Biochemist: The target is a J domain-containing protein from Alphaproteobacteria, and the sequence here may be only one domain of it. J domains are best known as partners of Hsp70 chaperones. The binder is a minibinder of 70 residues.
Target sequence: MGKRCWNCKDRVSHEEFFCKSCGKIQENVEINEFEIFSIDKKVLIDLDLLEKNYLKLQIVFHPNKFIGLSQREIEASNKYSSKINESYNLLKNYVDRINLILEKSGVSIMNHDKTYKNSELLQDIMEIQEEFMFAEGNQKKIVKERIKKLIDKILFETEVLYKKRDYDQMLNNSIKLSYLNKILN
Starting binder: MTPEQRAEAREFVAELLRQAAELFARLVEEIRRQPGLSEEQKDRKIAAKEQELIDFADLVTYLFFGQGLQ

The two are predicted to dock like this:
Amino acid sequence: MGKRCWNCKDRVSHEEFFCKSCGKIQENVEINEFEIFSIDKKVLIDLDLLEKNYLKLQIVFHPNKFIGLSQREIEASNKYSSKINESYNLLKNYVDRINLILEKSGVSIMNHDKTYKNSELLQDIMEIQEEFMFAEGNQKKIVKERIKKLIDKILFETEVLYKKRDYDQMLNNSIKLSYLNKILN
Amino acid sequence: MTPEQRAEAREFVAELLRQAAELFARLVEEIRRQPGLSEEQKDRKIAAKEQELIDFADLVTYLFFGQGLQ
């Protein structure tokens, strides 16, 4: 027994923003961040597809489309527009994307006892920081290019860890990626 | 963040900062030993590296406390 459109009473899924029969915006839509953009829940995602589907949703939820509608419809459109924008920002950023995947897997940064006691993470951060601090001029540019390549490697490794359900190491990699990303900026 | 988790994060950040300060001290010694640089040039290089240490301190504090301290 599925959900029904509030306007025309035809069948709608819980994941649909609009009734396919009458076009009316629906309330209480249940859709996660990856489903919004029709993207598989993975560490490595198709960023071109994310951008394309985000643009389509921006057109669909443009404020001009809702002028003159009921307050109920306007409130729903604003709620979904906000969720779409928040979800896009989370998925665009690989650190936020990994943290989102971890959260959906029942892992939070607050259960990070092994990481805080794990000298390997501390050593990895300090090795990079030393190389960065001792680099000057053109050497700094070379270090930053190496960091870009290291980020790609860590992202690939993190996808492998996700398949193995090694969430502790995924969280450690998320911390490393946050650090590396900040150095490049 | 529980009080215990906050204390553990503080210890980890403190250790990172201690090791970063040791790296900075080594780098200052290397800069002071560089031939062919004036004392003014050495001072400018040291000041730039000091700023990098401050940036690192800000970064690690944010990574471990920014969501819990704001």
């Amino acid at each position: 027994m599925g959900k029904r459109c509030w306007n025309c009473k035809d069948r709608v899924s819980h994941e649909e923003f609009f009734c396919k029969s009458c076009g009316k915006i629906q309330e209480n839509v249940e859709i996660n961040e990856f489903e919004i953009f029709s993207i598989d829940k993975k560490v490595l995602i198709d960023l071109d597809l994310l951008e394309k589907n985000y643009l389509k949703l921006q057109i669909v939820f443009h404020p001009n489309k809702f002028i003159g509608l009921s307050q109920r419809e306007i409130e729903a459109s604003n709620k979904y527009s906000s969720k779409i924008n928040e979800s896009y920002n989370l998925l665009k950023n690989y650190v936020d994307r990994i943290n989102l995947i971890l959260e959906k897997s029942g892992v939070s940064i607050m259960n990070h006892d092994k990481t805080y006691k794990n000298s390997e993470l501390l050593q990895d951060i300090m090795e990079i920081q030393e190389e960065f601090m001792f680099a000057e001029g053109n050497q700094k540019k070379i270090v930053k290019e190496r960091i870009k390549k290291l980020i790609d490697k860590i992202l690939f490794e993190t996808e492998v860890l996700y398949k193995k359900r090694d969430y502790d190491q995924m969280l450690n990699n998320s911390i490393k990626l946050s650090y590396l990303n900040k150095i490049l900026n | 963040m529980t009080p215990e988790q906050r204390a553990e994060a503080r210890e980890f950040v403190a250790e990172l900062l201690r090791q970063a300060a040791e790296l900075f001290a080594r780098l200052v010694e290397e800069i002071r030993r560089q031939p062919g640089l004036s004392e003014e040039q050495k001072d400018r290089k040291i000041a730039a590296k000091e700023q990098e240490l401050i940036d690192f301190a800000d970064l690690v504090t944010y990574l471990f406390f920014g969501q819990g301290l704001q």
What does the binding site look like?

Structural biologist: It is mostly helical. One stretch of the target, from about H112 to K140, offers a greasy strip (L121, L122, I125, M126, M133, F134) edged with charge at E130, E136 and K140. A second helix adds I175, S178, Y179 and K182. The binder lays two helices across this surface. The structures and the outcomes we discuss are all calculated, none measured, so whether any of these designs really binds is unknown.

Biochemist: Trial 1 is L27M. Binder L27 sits on helix 1 and rests against target M133 and F134. In what direction, if any, would this substitution move predicted binding?

Structural biologist: Downward, by a plain margin, so the starting design remains the current lead. The model no longer places M27 with confidence, so there are no new contacts to read. Methionine is also hydrophobic but more flexible, and perhaps it fills this spot less firmly.

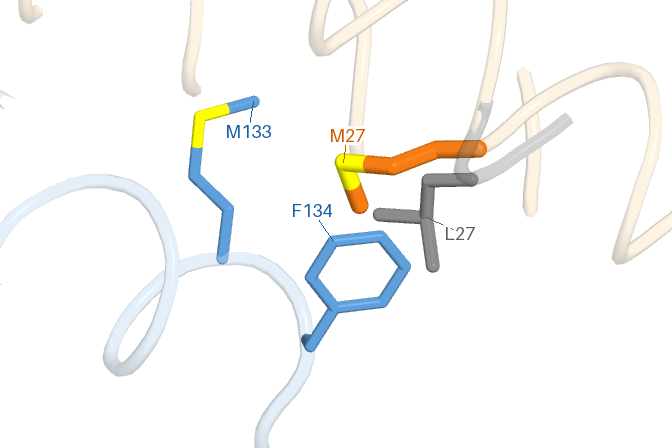
Close-up of L27M, with the old side chain in gray, the new one in orange and target residues M133 and F134 in blue. The close-ups each come from a single predicted structure, whose polar contacts are dashed; only those that persist from model to model count as bonds in the text.

Biochemist: Trial 2 is A21S, also on helix 1. A21 has no steady contact with the target. Does it likely improve, impair or maintain binding?

Structural biologist: It likely improves it, and the predicted gain is a plain one. S21 becomes part of the current lead. Yet the serine has no steady target contact either, so the contacts don't explain the gain.

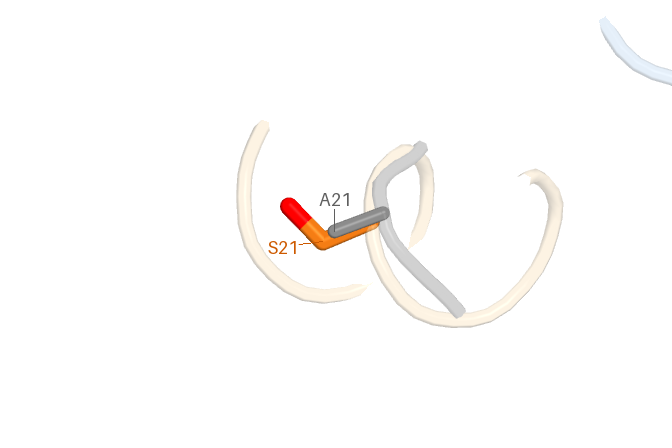
Close-up of A21S, where no target residue is close enough to be drawn.

Biochemist: Trial 3 pairs Q19F on helix 1 with Q41E on helix 2. Q19 lies against target M126, while Q41 has no steady contact. Is the predicted binding better or worse than the current lead's?

Structural biologist: Worse, so the lead stands. F19 still meets M126 and E41 touches nothing steadily. Elsewhere, binder A9 and F64 both lose target Y116, F56 loses M126, and F64 turns to K114 and T115. Perhaps the bulkier phenylalanine disturbs its neighbors, but this pair can't separate the two substitutions.

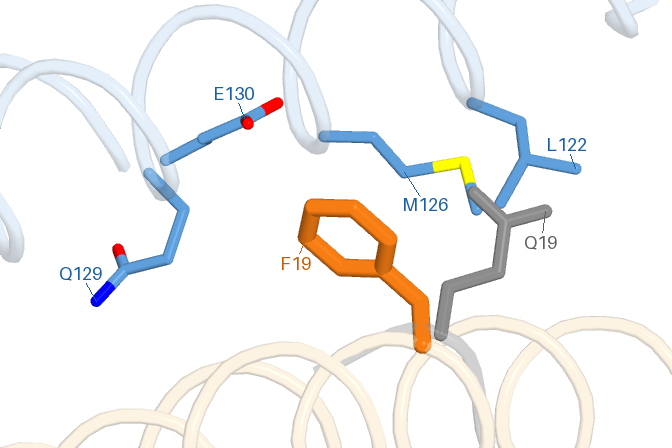
Close-up of Q19F beside target residues L122, M126, Q129 and E130.

Biochemist: Trial 4 repeats L27M, now with S21 present. L27 still rests against M133 and F134. Which way does predicted binding go, if it moves at all?

Structural biologist: Downward again, plainly, and L27 is kept. This time M27 is placed, and it reaches the same two target residues. But binder E30 loses F134, and K49 loses its hydrogen bond to the backbone of A135. The likely cost is a looser fit around the new side chain rather than the loss of its own contacts.

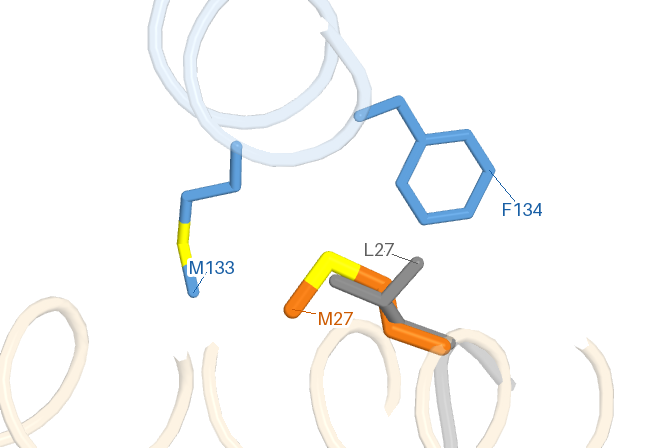
Close-up of L27M beside target residues M133 and F134.

Biochemist: Trial 5 brings Q19F together with E22Q, both on helix 1. Q19 touches M126; E22 has no steady contact. Would you expect improved, impaired or maintained binding?

Structural biologist: Impaired, and by a large predicted margin. The current lead is unchanged. Neither new side chain is placed with confidence, so the contacts give no reason, and the pair doesn't show which substitution matters more.

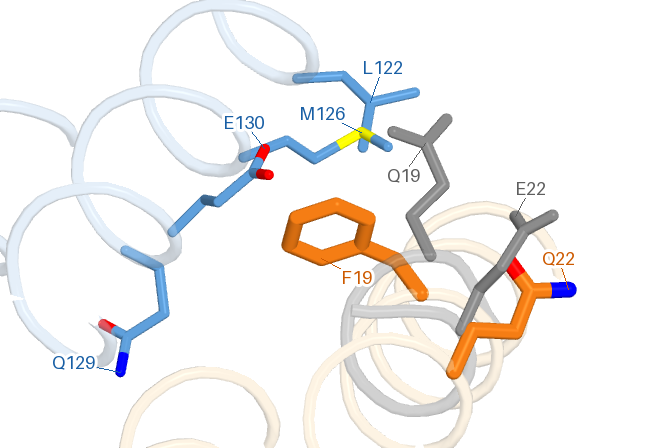
Close-up of Q19F and E22Q with target residues L122, M126, Q129 and E130.

Biochemist: Trial 6 puts two histidines on helix 1, F24H and E30H. F24 only grazes target M133, while E30 lies against F134. Better or worse than the current lead?

Structural biologist: Much worse, according to the prediction, so neither is carried forward. H30 still meets F134, but H24 has no steady contact. Swapping a greasy phenylalanine for a more polar ring may hurt, though the two changes weren't separated.

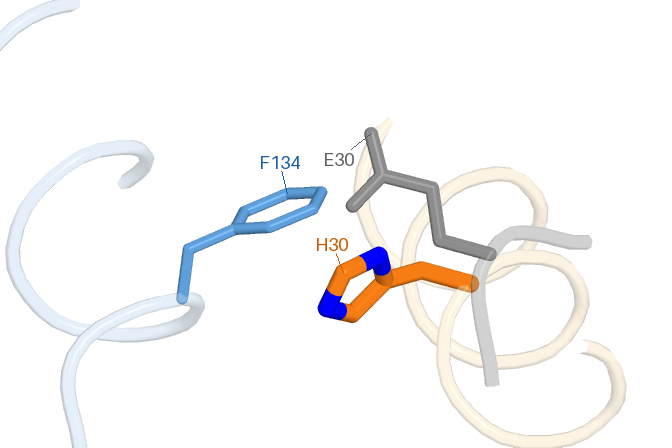
Close-up of E30H beside target residue F134.

Biochemist: Trial 7 is Q19F alone, replacing the glutamine that touches M126. In what direction would it move predicted binding?

Structural biologist: Sharply downward, and Q19 stays in the lead. F19 actually gains a neighbor, touching both M126 and Q129. In exchange, binder F12 loses L121, L16 loses I125 and F56 loses M126. The larger ring seems to win local contact at the expense of the greasy residues around it.

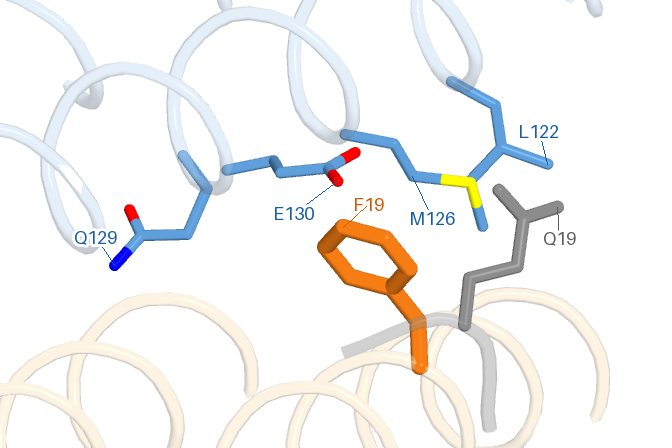
Close-up of Q19F alone, with target residues L122, M126, Q129 and E130.

Biochemist: Trial 8 combines A20S on helix 1 with K49R on helix 2. A20 grazes M126. K49's side chain hydrogen-bonds to the backbone of M133 and A135, with the like charge of K140 nearby. Improved, impaired or maintained?

Structural biologist: Impaired, with a large predicted drop, and the lead doesn't change. That is surprising from the contacts: R49 keeps both hydrogen bonds, touches M133 and adds a salt bridge with E136. S20 still grazes M126. Binder Q5 loses D113 and L63 loses Y179, but those small losses hardly account for the size of the drop.

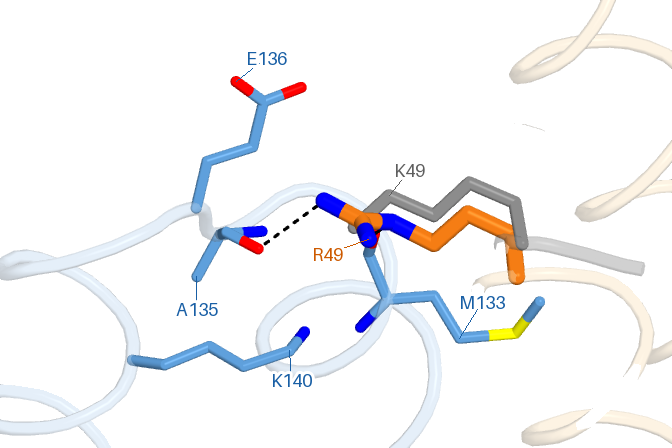
Close-up of K49R with target residues M133, A135, E136 and K140.

Biochemist: Trial 9 changes two neighbors on helix 1, R26D and L27K. R26 forms a salt bridge with target E130 and touches F134; L27 rests against M133 and F134. Would the pair bind better or worse than the current lead?

Structural biologist: Far worse, as modelled, so both original residues stay. Neither new side chain is confidently placed. The chemistry is suggestive, though: aspartate would bring negative charge toward E130, and lysine would bring charge to a greasy patch. Either could contribute.

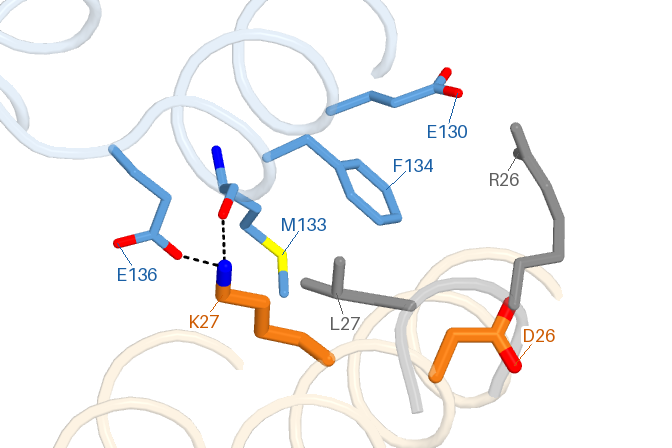
Close-up of R26D and L27K with target residues E130, M133, F134 and E136.

Biochemist: Trial 10 is F56Y on helix 2. F56 sits among target I125, M126, Q129 and Y179. Any movement in predicted binding?

Structural biologist: Downward, and by a lot; F56 is retained. Y56 has no reliable placement. Tyrosine keeps the aromatic ring but adds a polar hydroxyl, which probably suits these largely greasy surroundings poorly.

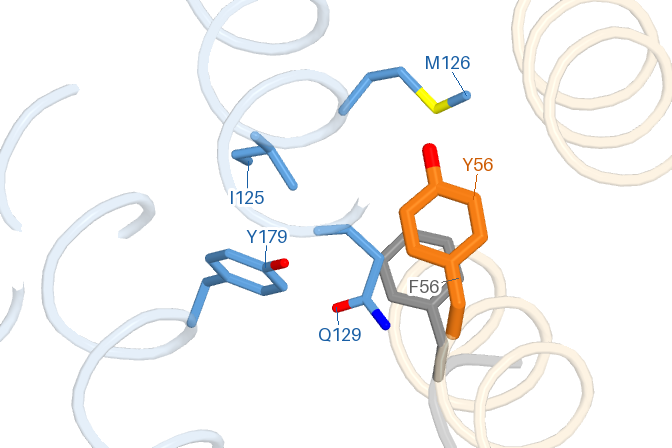
Close-up of F56Y beside target residues I125, M126, Q129 and Y179.

Biochemist: Trial 11 is E15V on helix 1, where E15 lies against target L122. Valine is greasier, and so is L122. Does the substitution improve, impair or maintain binding?

Structural biologist: It likely impairs it, heavily, so the lead keeps its glutamate. V15 can't be placed with confidence. Valine is shorter and has no charge or hydrogen-bonding group in its side chain, so perhaps a longer, polar residue is needed here.

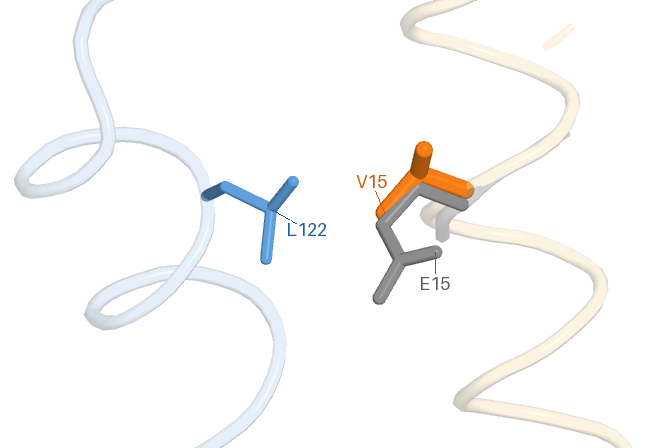
Close-up of E15V beside target residue L122.

Biochemist: Trial 12 joins L27M to E52T on helix 2. L27 contacts M133 and F134; E52 touches M133 and forms a salt bridge with K140. Better or worse than the current lead?

Structural biologist: Much worse in the prediction, and the lead holds. Neither new residue is reliably placed. L27M alone was already plainly worse on this same lead. Threonine has no charge to pair with K140, which may explain the deeper fall, but E52T wasn't tried by itself.

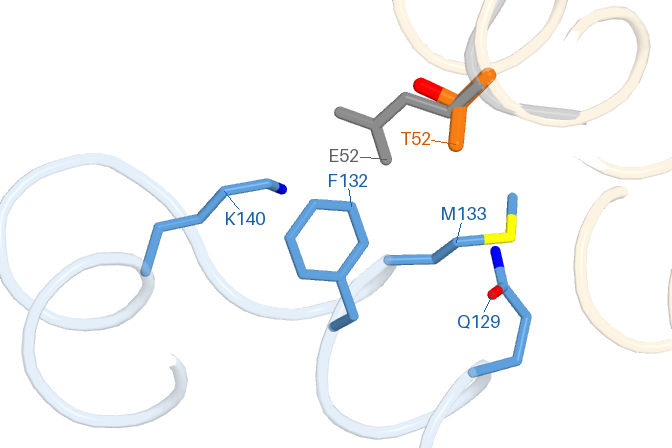
Close-up of E52T, laid onto the earlier design's pose, with target residues Q129, F132, M133 and K140.

Biochemist: Trial 13 is K49E. The lysine hydrogen-bonds to the backbone of M133 and A135, but sits near the like charge of K140. Which way would reversing its charge move predicted binding?

Structural biologist: Strongly downward, so K49 stays. E49 has no confident placement. Glutamate might have suited K140, but it would also bring negative charge close to E136, and that is a likely part of the cost.

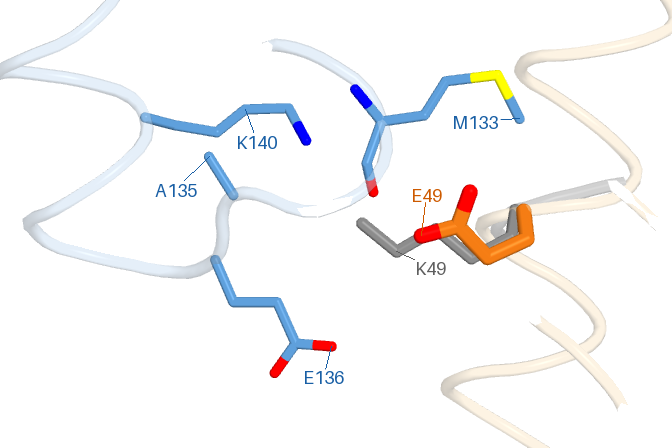
Close-up of K49E, laid onto the earlier design's pose, with target residues M133, A135, E136 and K140.

Biochemist: Trial 14 pairs L17H with Q19F, both on helix 1. L17 has no steady target contact, and Q19 touches M126. Improved, impaired or maintained?

Structural biologist: Improved, by a large predicted margin, and both substitutions enter the current lead. The binder shifts on the target. F19 now meets M126, Q129 and E130, while H17 still touches nothing steadily. Q34 gains a hydrogen bond to E136, and K49 and L53 reach M133; contacts from Q5 to D113, A9 to Y116 and F12 to L121 are lost. Q19F alone was far worse, so the gain seems to depend on the combination. L17H alone is untested.

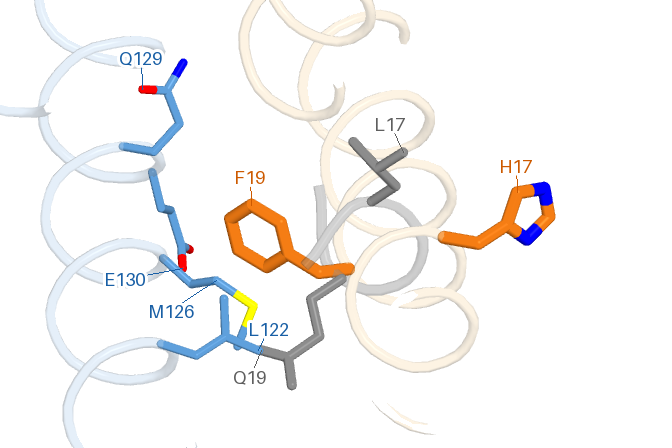
Close-up of L17H and Q19F with target residues L122, M126, Q129 and E130.

Biochemist: Trial 15 is E15M with E52D. In this lead E15 hydrogen-bonds to Q123 and touches M126, while E52 lies against M133. Does the pair leave predicted binding better or worse?

Structural biologist: Far worse, so both glutamates remain. Neither replacement is confidently placed. Methionine can't readily replace E15's hydrogen bond, and aspartate is shorter than glutamate, so either change could matter.

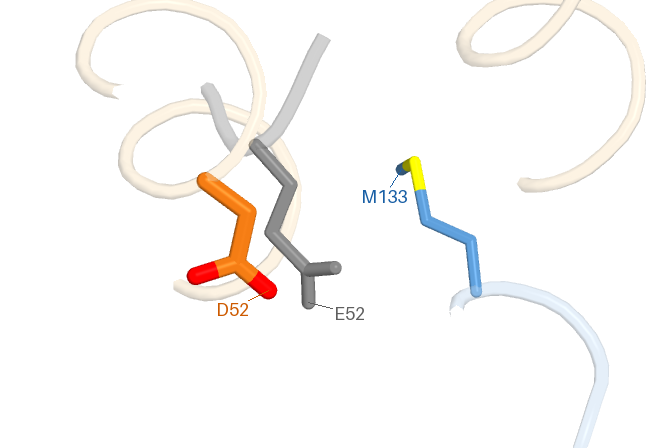
Close-up of E52D beside target residue M133.

Biochemist: Trial 16 is L27V with Q34N, the latter in the loop between the helices. L27 touches M133 and F134; Q34 hydrogen-bonds to E136. In what direction does predicted binding move?

Structural biologist: Steeply downward, and the lead is unchanged. V27 still reaches M133 and F134, but N34 loses E136. Binder A9, L16 and L23 pick up contacts with Y116, M126 and Q129, while F56 loses M126 and F64 loses L122 and I125. The shorter side chains at both positions may fit less well, though their effects can't be separated.

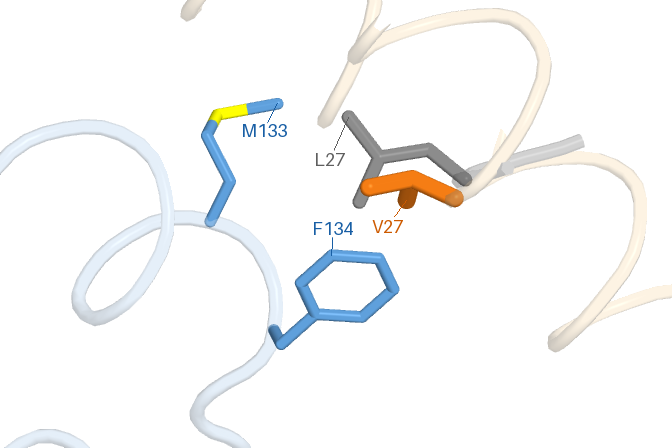
Close-up of L27V beside target residues M133 and F134.

Biochemist: So which design finishes as the overall best?

Structural biologist: The one carrying L17H, Q19F and A21S, predicted to bind far better than the starting design.
Final binder: MTPEQRAEAREFVAELHRFASELFARLVEEIRRQPGLSEEQKDRKIAAKEQELIDFADLVTYLFFGQGLQ

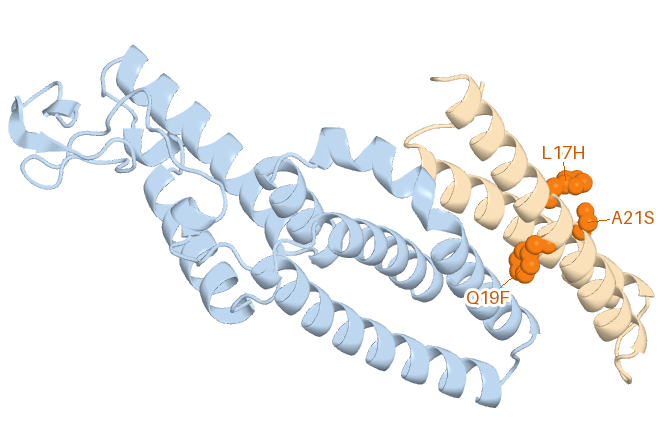
The whole final complex, with the target in pale blue, the binder in pale orange and the side chains that differ from the start as orange spheres.

Biochemist: What, then, does this target want from a binder?

Structural biologist: The predictions favor a greasy core with well-placed charge around it. At 27, leucine against M133 and F134 beats methionine in two backgrounds; valine and lysine also did badly, though only alongside other changes. At 56, phenylalanine is favored over tyrosine among I125, M126, Q129 and Y179.

Around that core, keep lysine at 49, near the M133 backbone and E136: glutamate alone fails in the model, and arginine did no better when paired with A20S. Keep glutamate at 15, since valine alone is heavily penalized. Glutamate at 52, arginine at 26 facing E130 and glutamine at 34 facing E136 also look worth keeping, but they were only tested in pairs.

Phenylalanine at 19 is favored only together with histidine at 17; without it, every version was predicted to be worse. Serine at 21 helps for reasons the contacts don't show. What to avoid is negative charge facing E130 or E136, polar groups against the greasy strip, and the assumption that a similar side chain, or one that keeps its contacts, will be tolerated.